Researcher: The target is a bacterial mechanosensitive ion channel, possibly just one domain of it.

Target sequence: MSHRRLKETIGVRYNDFGVVEPIVADIRAMLATHDGIDTTQTLIVNFNAFVPSSLDIMVYTFTKTTVWVTFHEIKQDVLLRIGRIVESHGAEIAFPTQTVYLAQPEEPPEAMRPAAAPPAAR

Starting nanobody: QVQLVESGGGLVQAGGSLRLSCAASGITIKDLVLAWYRQDPGKQRALVARIYPSGSTKYDDSVKGRFTISRDNAKNTVHLQMNSLKPEDTAVYYCNAYDFGKDRDYWGQGTQVTVSS

The predicted pose of the binder on its target:
């Protein structure tokens, strides 16, 4: 290829759903002005999945460089800027989570026990 | 050549209102983070209000509910509507534009706001 593809998935916490849309828009704006990014090529930034522990944002763009070492420098720079954008909205990168239901020692209610724990959600 | 030019400052009585404007030239603000900062004598500039390309805003706690930042990408301008002004709002106010992609700040010359009791 004449360009190197940068494709990343950025996961933010479910608690941060209210700021996903502005985070996506601000990442797109950052890439639009980034000197290492070839904005004449495909540039996609979208929220695209609810996964078990995160709200996933796809970032798909191309660097101007074809040099492997320089590509990784640009990739790191882009990832650091994405992190700052996430933090600027009060959001956090997601980490694995579980929802735990604790049973109480008393007479069992007939209809109160789920057959399985629901997926983690807040 | 990038230039940010503030206007709308001046003298106002406590409880009054001002609208600060900042016109950008040599740069398009659409993809930039825009902000108003204030500077008190002998201190560093402090954030008053910020508006992101997304339209999301942040305010210093002391101005929440009184000040409103807005952007007009078509006119390449950013504004600060300052209501219910207090003497402690007296400062030089600076327009700032920040480019996340280039990690570069642009600053205006500042405009004086003076609130008399």
């Amino acid at each position: 290829m004449s360009h190197r593809r940068l494709k990343e998935t950025i996961g933010v916490r479910y608690n941060d759903f209210g700021v996903v849309e502005p985070i996506v828009a601000d990442i797109r704006a950052m890439l639009a002005t980034h000197d290492g990014i070839d904005t004449t090529q495909t540039l996609i930034v979208n929220f695209n999945a609810f996964v078990p522990s995160s709200l996933d944002i796809m970032v798909y763009t191309f660097t101007k460089t074809t040099v492997w070492v320089t590509f990784h420098e640009i990739k790191q720079d882009v990832l650091l800027r994405i992190g700052r954008i996430v933090e600027s909205h009060g959001a956090e990168i997601a980490f694995p989570t579980q929802t735990v239901y604790l049973a109480q020692p008393e007479e069992p209610p007939e209809a109160m026990r789920p057959a399985a724990a629901p997926p983690a959600a807040r | 050549q990038v230039q940010l030019v503030e206007s709308g400052g001046g003298l106002v009585q406590a409880g009054g209102s001002l609208r600060l404007s900042c016109a950008a030239s040599g740069i398009t603000i659409k993809d930039l983070v825009l902000a108003w900062y204030r500077q008190d004598p002998g201190k560093q500039r402090a954030l008053v209000a910020r508006i992101y390309p997304s339209g999301s805003t942040k305010y210093d706690d002391s101005v929440k509910g009184r000040f409103t930042i807005s952007r007009d990408n078509a006119k390449n301008t950013v504004h600060l509507q300052m209501n219910s002004l207090k003497p402690e709002d007296t400062a030089v106010y600076y327009c700032n534009a920040y480019d996340f992609g280039k990690d570069r700040d642009y600053w205006g010359q500042g405009t004086q706001v003076t609130v008399s009791s």

Where does the nanobody sit?

Modeller: On a mostly helical surface that includes target P22, D26, T33, R81 and H89, which it reaches with its three CDR loops. Numbering runs sequentially along each chain, without an antibody scheme. All structures and binding effects here come from computation rather than measurement.

Researcher: Binder D31 in CDR1 and P53 in CDR2 both rest on target A29. Will D to G at position 31 plus P to N at position 53 let the binder engage more strongly?

Modeller: No, less strongly, by prediction. G31 only grazes target A29. N53 makes a backbone hydrogen bond to target D26, but binder S54 loses its bonds there. Both changes may loosen the loops, and neither is kept.

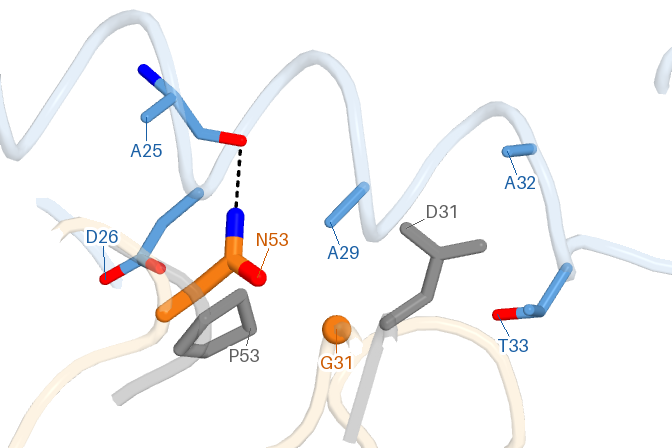
D to G at position 31 and P to N at position 53, old side chains gray and new orange, with target D26 and A29 in blue. Dashes in these pictures mark polar contacts in a single prediction; the text follows the consensus of the predictions, so the two can differ.

Researcher: Binder S54 lies against target P22 and hydrogen-bonds to D26 through backbone and side chain. Would I regret ordering S to R at position 54?

Modeller: Probably; predicted binding gets far worse, and no reliable pose emerges. Arginine likely cannot reproduce serine's close fit.

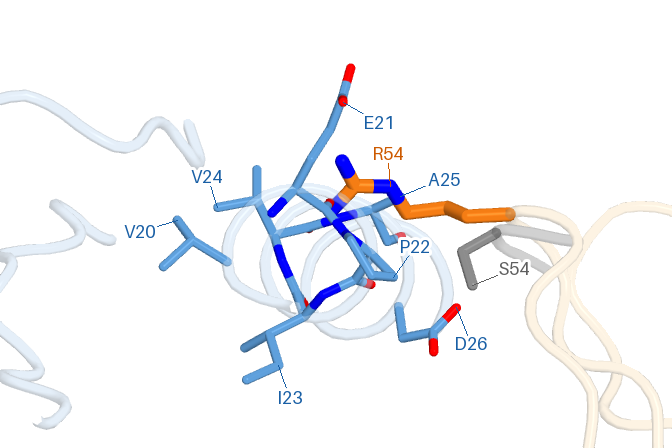
S to R at position 54, overlaid on the earlier pose beside target P22 and D26.

Researcher: In CDR3, G101's backbone hydrogen-bonds to target T33. Suppose someone swaps G to S at position 101. Is that an upgrade?

Modeller: No, a large predicted downgrade, with no convincing placement. The loop may need glycine's small size or backbone freedom.

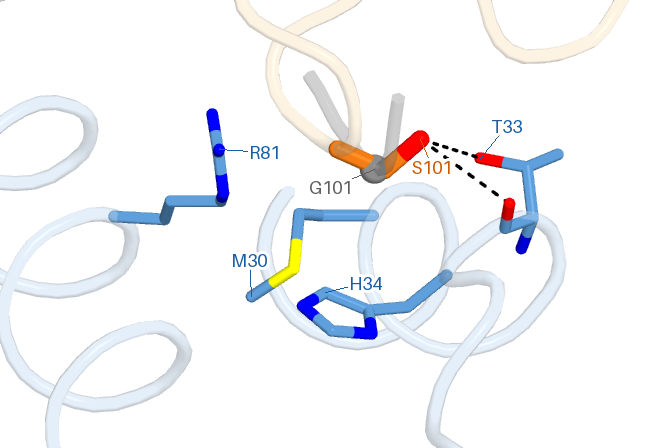
G to S at position 101, near target M30, T33 and R81.

Researcher: Binder Y52 sits against target D26, S88 and H89. How does Y to F at position 52 affect the bound state?

Modeller: The modelled bound state is stabilised, and this design becomes the current lead. F52 keeps those contacts, while binder F100 gains one with target R84. The hydroxyl seems dispensable, and may be costly to bury.

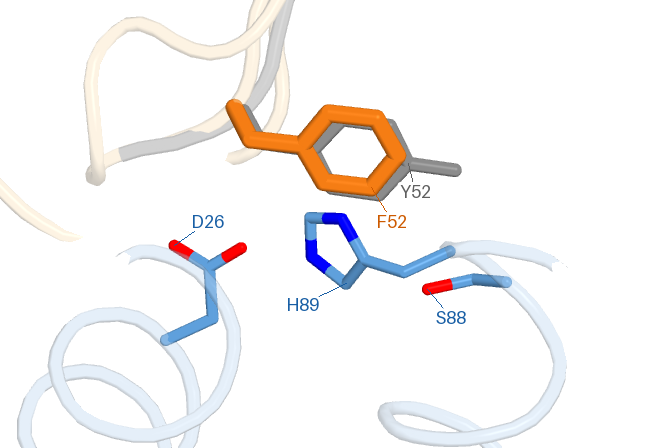
Y to F at position 52, with target D26, S88 and H89.

Researcher: With F52 now against those same target residues, what is the verdict on F to S at position 52?

Modeller: Detrimental in the prediction, so F52 stays. Serine hydrogen-bonds to target D26 but gives up the packing, which apparently matters more.

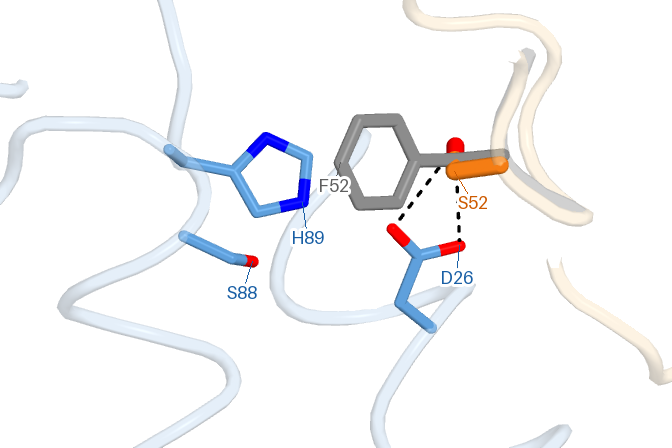
F to S at position 52, with target D26, S88 and H89.

Researcher: In the current lead, G101 just brushes target M30, T33, H34 and R81. Will G to S at position 101 strengthen engagement in this background?

Modeller: No, it is expected to bind far less strongly. Serine meets target M30 and hydrogen-bonds to T33 and, through its backbone, R81. However, binder D99 loses its bond to target T33, and binder D31 its packing against target A29. The added bulk may displace its neighbours.

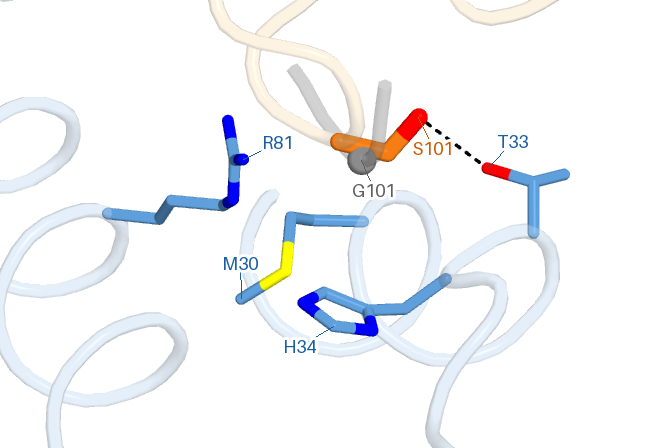
G to S at position 101, among target M30, T33, H34 and R81.

Researcher: Binder D31 leans on target A29 and T33, and G101 has those light contacts. Would I regret D to L at position 31 with G to A at position 101?

Modeller: Probably; computed binding gets much worse. L31 keeps the same partners, and A101 presses against target M30, T33 and H34, with a backbone bond to R81. Binder D99 again loses its hydrogen bond, which suggests crowding at 101, though either change could contribute.

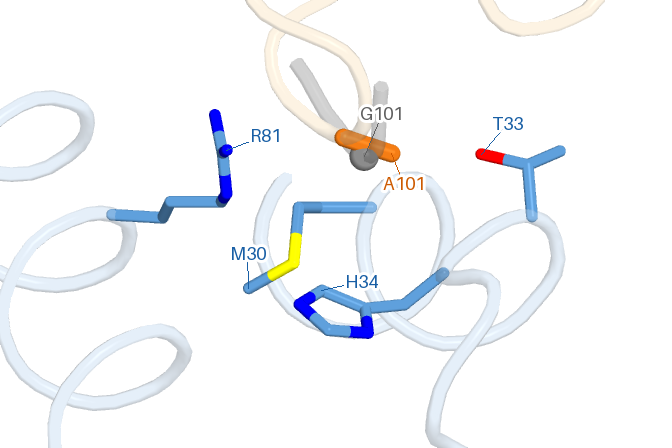
G to A at position 101, among target M30, T33, H34 and R81.

Researcher: Binder D99 hydrogen-bonds to target T33. Would D to Q at position 99 be an upgrade?

Modeller: No, a steep predicted downgrade, leaving the pose uncertain. Aspartate's short reach, its charge or both may be needed.

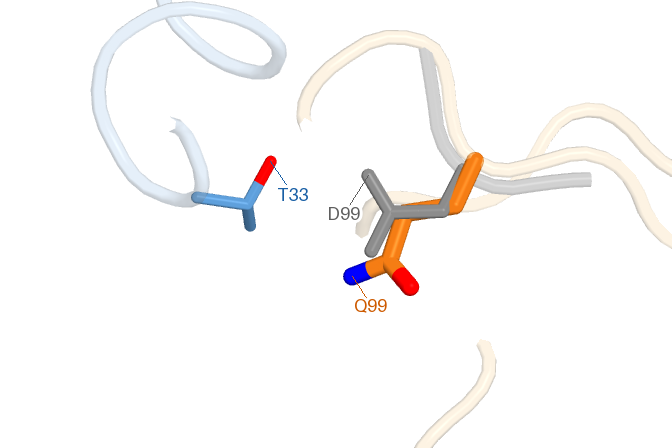
D to Q at position 99, beside target T33.

Researcher: Binder F100 contacts target M30, R84 and I85, with a backbone bond to R81. How would you characterise the impact of F to W at position 100?

Modeller: The computed bound state is stabilised, so W100 joins F52 in the current lead. Tryptophan retains those contacts and reaches target S88 and R122. Its larger ring probably covers this partly hydrophobic patch more fully.

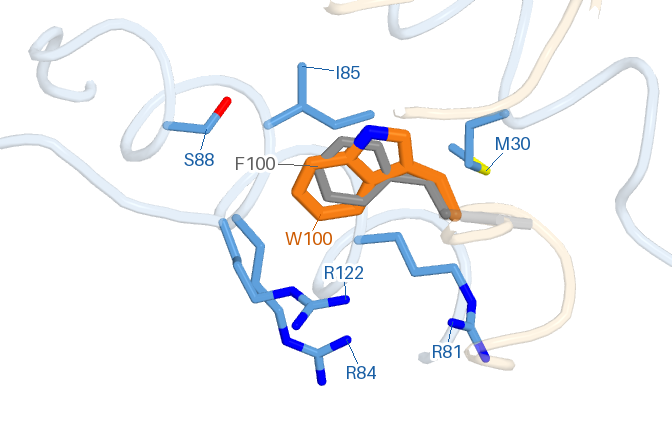
F to W at position 100, with target M30, R84, I85 and S88.

Researcher: K58 in CDR2 now only skims target S88, H89 and G90. Verdict on K to H at position 58?

Modeller: Detrimental, as modelled. Histidine holds no lasting contact. Lysine's reach or charge may help, though such faint contacts explain little.

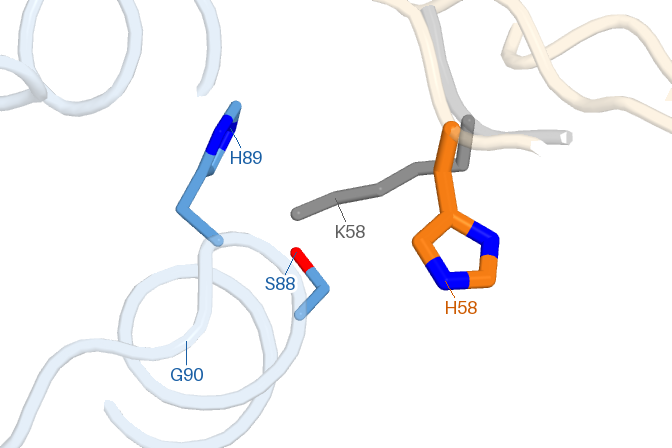
K to H at position 58, near target S88, H89 and G90.

Researcher: Binder S56 grazes target P22 and H89, while W100 covers the patch around target M30 and I85. Will S to A at position 56 with W to Y at position 100 make it engage more strongly?

Modeller: No, far less strongly, the prediction says. A56 just brushes target P22. Y100 keeps target M30, I85 and R81, adds D26 and hydrogen-bonds to S88, but loses R84 and R122. Binder S54 also loses a bond to target D26. Tyrosine's hydroxyl may disturb that region, but its effect is not isolated.

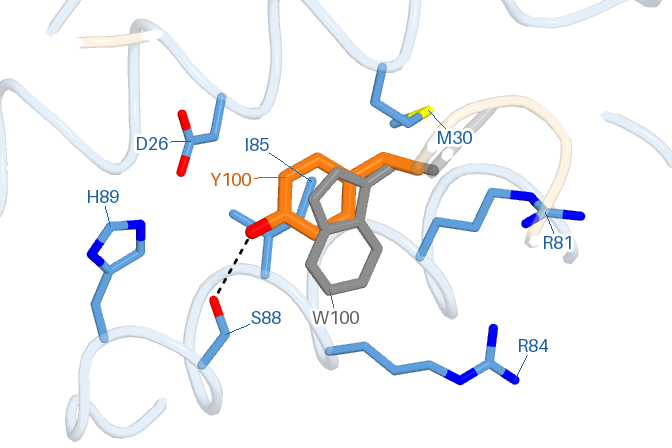
W to Y at position 100, with target D26, M30, I85 and S88.

Researcher: Binder S54 still holds target P22 and D26. Is S to P at position 54 something I'd regret ordering?

Modeller: Probably; expected binding drops sharply, with no dependable pose. Proline lacks both the backbone NH and the hydroxyl that likely secure target D26.

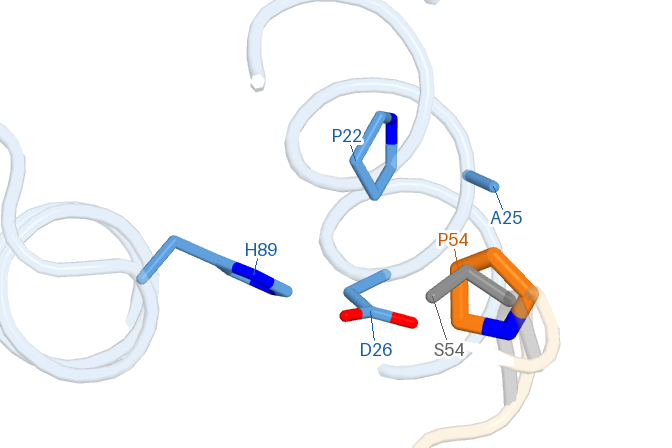
S to P at position 54, overlaid on the earlier pose near target P22 and D26.

Researcher: Suppose binder D99, bonded to target T33, takes D to E at position 99. An upgrade?

Modeller: No, a predicted downgrade. Glutamate hardly contacts target T33. Since the charge is preserved, length seems to matter, and glutamine's larger setback hints that charge does too.

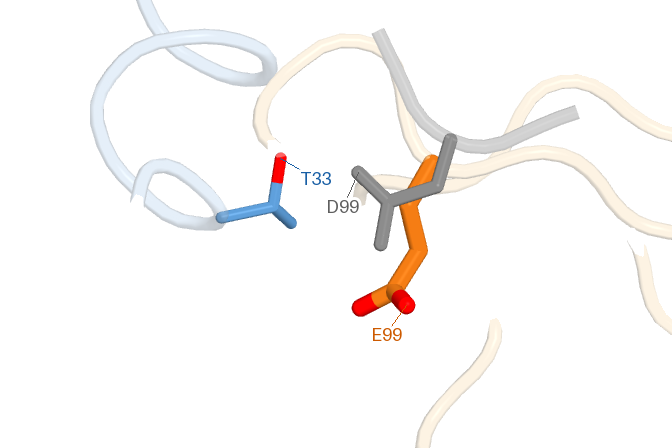
D to E at position 99, beside target T33.

Researcher: What does S to T at position 54, the serine bonded to target D26, do to the bound state?

Modeller: It is greatly destabilised in the model, and the binder cannot be placed with confidence. Threonine keeps a hydroxyl, so even an extra methyl group appears too much here.

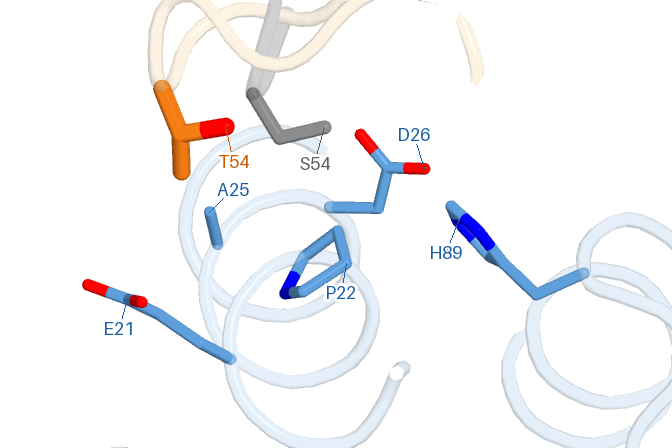
S to T at position 54, near target P22, A25 and D26.

Researcher: Binder Y98 rests on target R122. Binder K102 bonds to target T33's backbone and forms a salt bridge with D35. Verdict on Y to M at position 98 with K to L at position 102?

Modeller: Strongly detrimental, by prediction. M98 has no stable contact, L102 merely lies against target D35, and binder G101 loses its backbone bond. Binder D103 gains a salt bridge to target R81, which does not compensate. Losing lysine's charge is a plausible cause, though the changes cannot be separated.

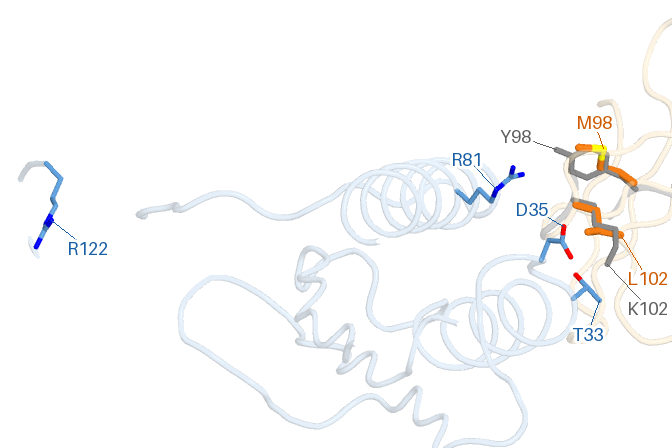
Y to M at position 98 and K to L at position 102, with target T33, D35 and R122.

Researcher: Binder F52 meets target D26, S88 and H89, while binder S56 scarcely reaches target P22 and H89. Will F to M at position 52 with S to Y at position 56 strengthen engagement?

Modeller: Yes, it is predicted to bind more strongly, and both changes enter the current lead. M52 keeps the same partners. Y56 spreads over target V19, P22 and H89 and hydrogen-bonds to H89's backbone, while binder R50 bonds to target S88's backbone. The added coverage may explain the gain, but neither change appears alone.

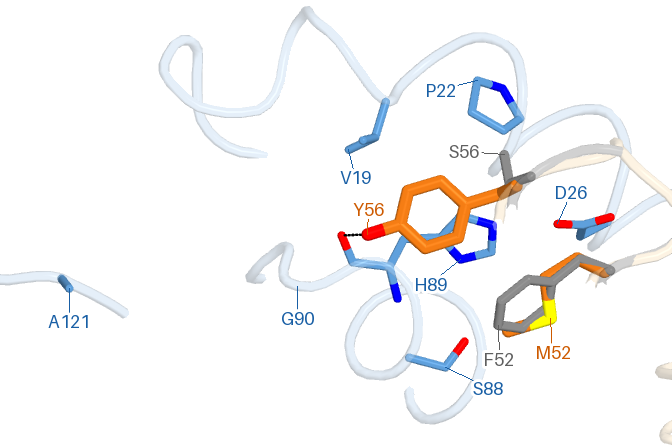
F to M at position 52 and S to Y at position 56, with target V19, P22, D26 and H89.

Researcher: Binder D31 touches target A29 and T33, and binder G101's backbone bonds to that same T33. Would I regret D to L at position 31 with G to Q at position 101?

Modeller: Probably; modelled binding gets far worse, without a credible pose. That fits a lack of room at 101, although leucine may share the blame.

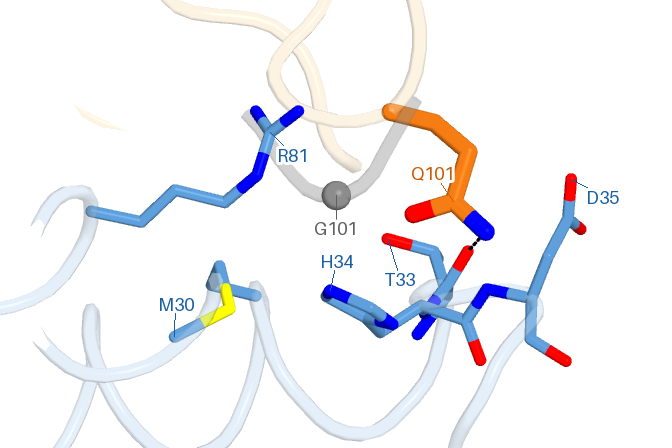
G to Q at position 101, near target M30, T33 and D35.

Researcher: Binder P53 rests on target A29, and G101 retains its bond to target T33. Would P to Y at position 53 with G to Y at position 101 be an upgrade?

Modeller: No, a major computed downgrade, with no clear binding arrangement. Either ring could plausibly hold its loop away from the surface.

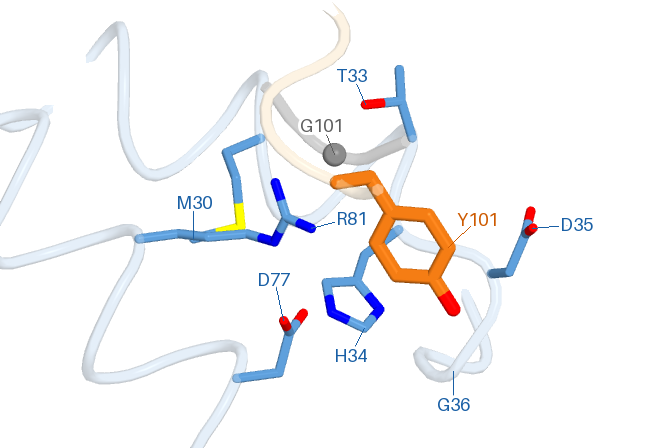
G to Y at position 101, near target T33, H34 and R81.

Researcher: Binder P53 contacts target A29, and Y56 covers target V19, P22 and H89. How do P to E at position 53 and Y to K at position 56 affect the bound state?

Modeller: It is predicted to be severely destabilised, and no trustworthy pose results. Glutamate may repel target D26, and lysine gives up the aromatic surface, but their shares are unknown.

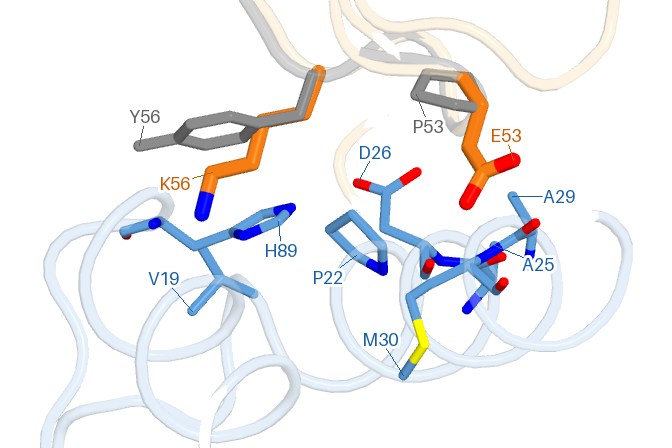
P to E at position 53 and Y to K at position 56, overlaid on the earlier pose near target P22, D26, A29 and H89.

Researcher: Which design comes out best overall?

Modeller: The one carrying M52, Y56 and W100. Its predicted binding is far better than the starting design's, and its interface is modelled with confidence.

Final sequence: QVQLVESGGGLVQAGGSLRLSCAASGITIKDLVLAWYRQDPGKQRALVARIMPSGYTKYDDSVKGRFTISRDNAKNTVHLQMNSLKPEDTAVYYCNAYDWGKDRDYWGQGTQVTVSS

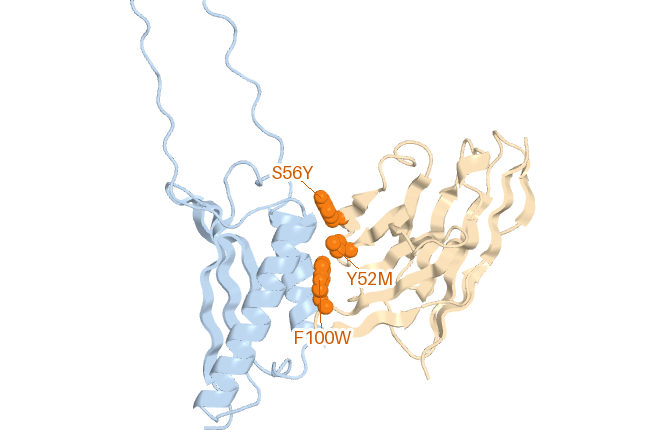
The final complex, target pale blue and binder pale orange, with side chains that differ from the start as orange spheres.

Researcher: So what does this target want from a binder?

Modeller: The predictions favor broad packing side chains around closely fitted polar contacts. On the binder, that means tryptophan at 100 over target M30 and I85, and a sizeable nonpolar residue at 52 against target S88 and H89. Tyrosine at 56, across target V19 and P22, is favored together with methionine at 52.

They also favor keeping binder S54 for target D26, and binder D99 and G101 for target T33. Lysine is preferred to histidine at 58. Binder D31, P53 and K102, the partner of target D35, look worth retaining, though that evidence comes only from paired changes.

The predictions argue against added bulk at 54 or 101, a longer side chain at 99 and a small polar one at 52. Even conservative changes can be costly at these close fits, and new contacts may not repay the loss of a neighbour's hydrogen bond.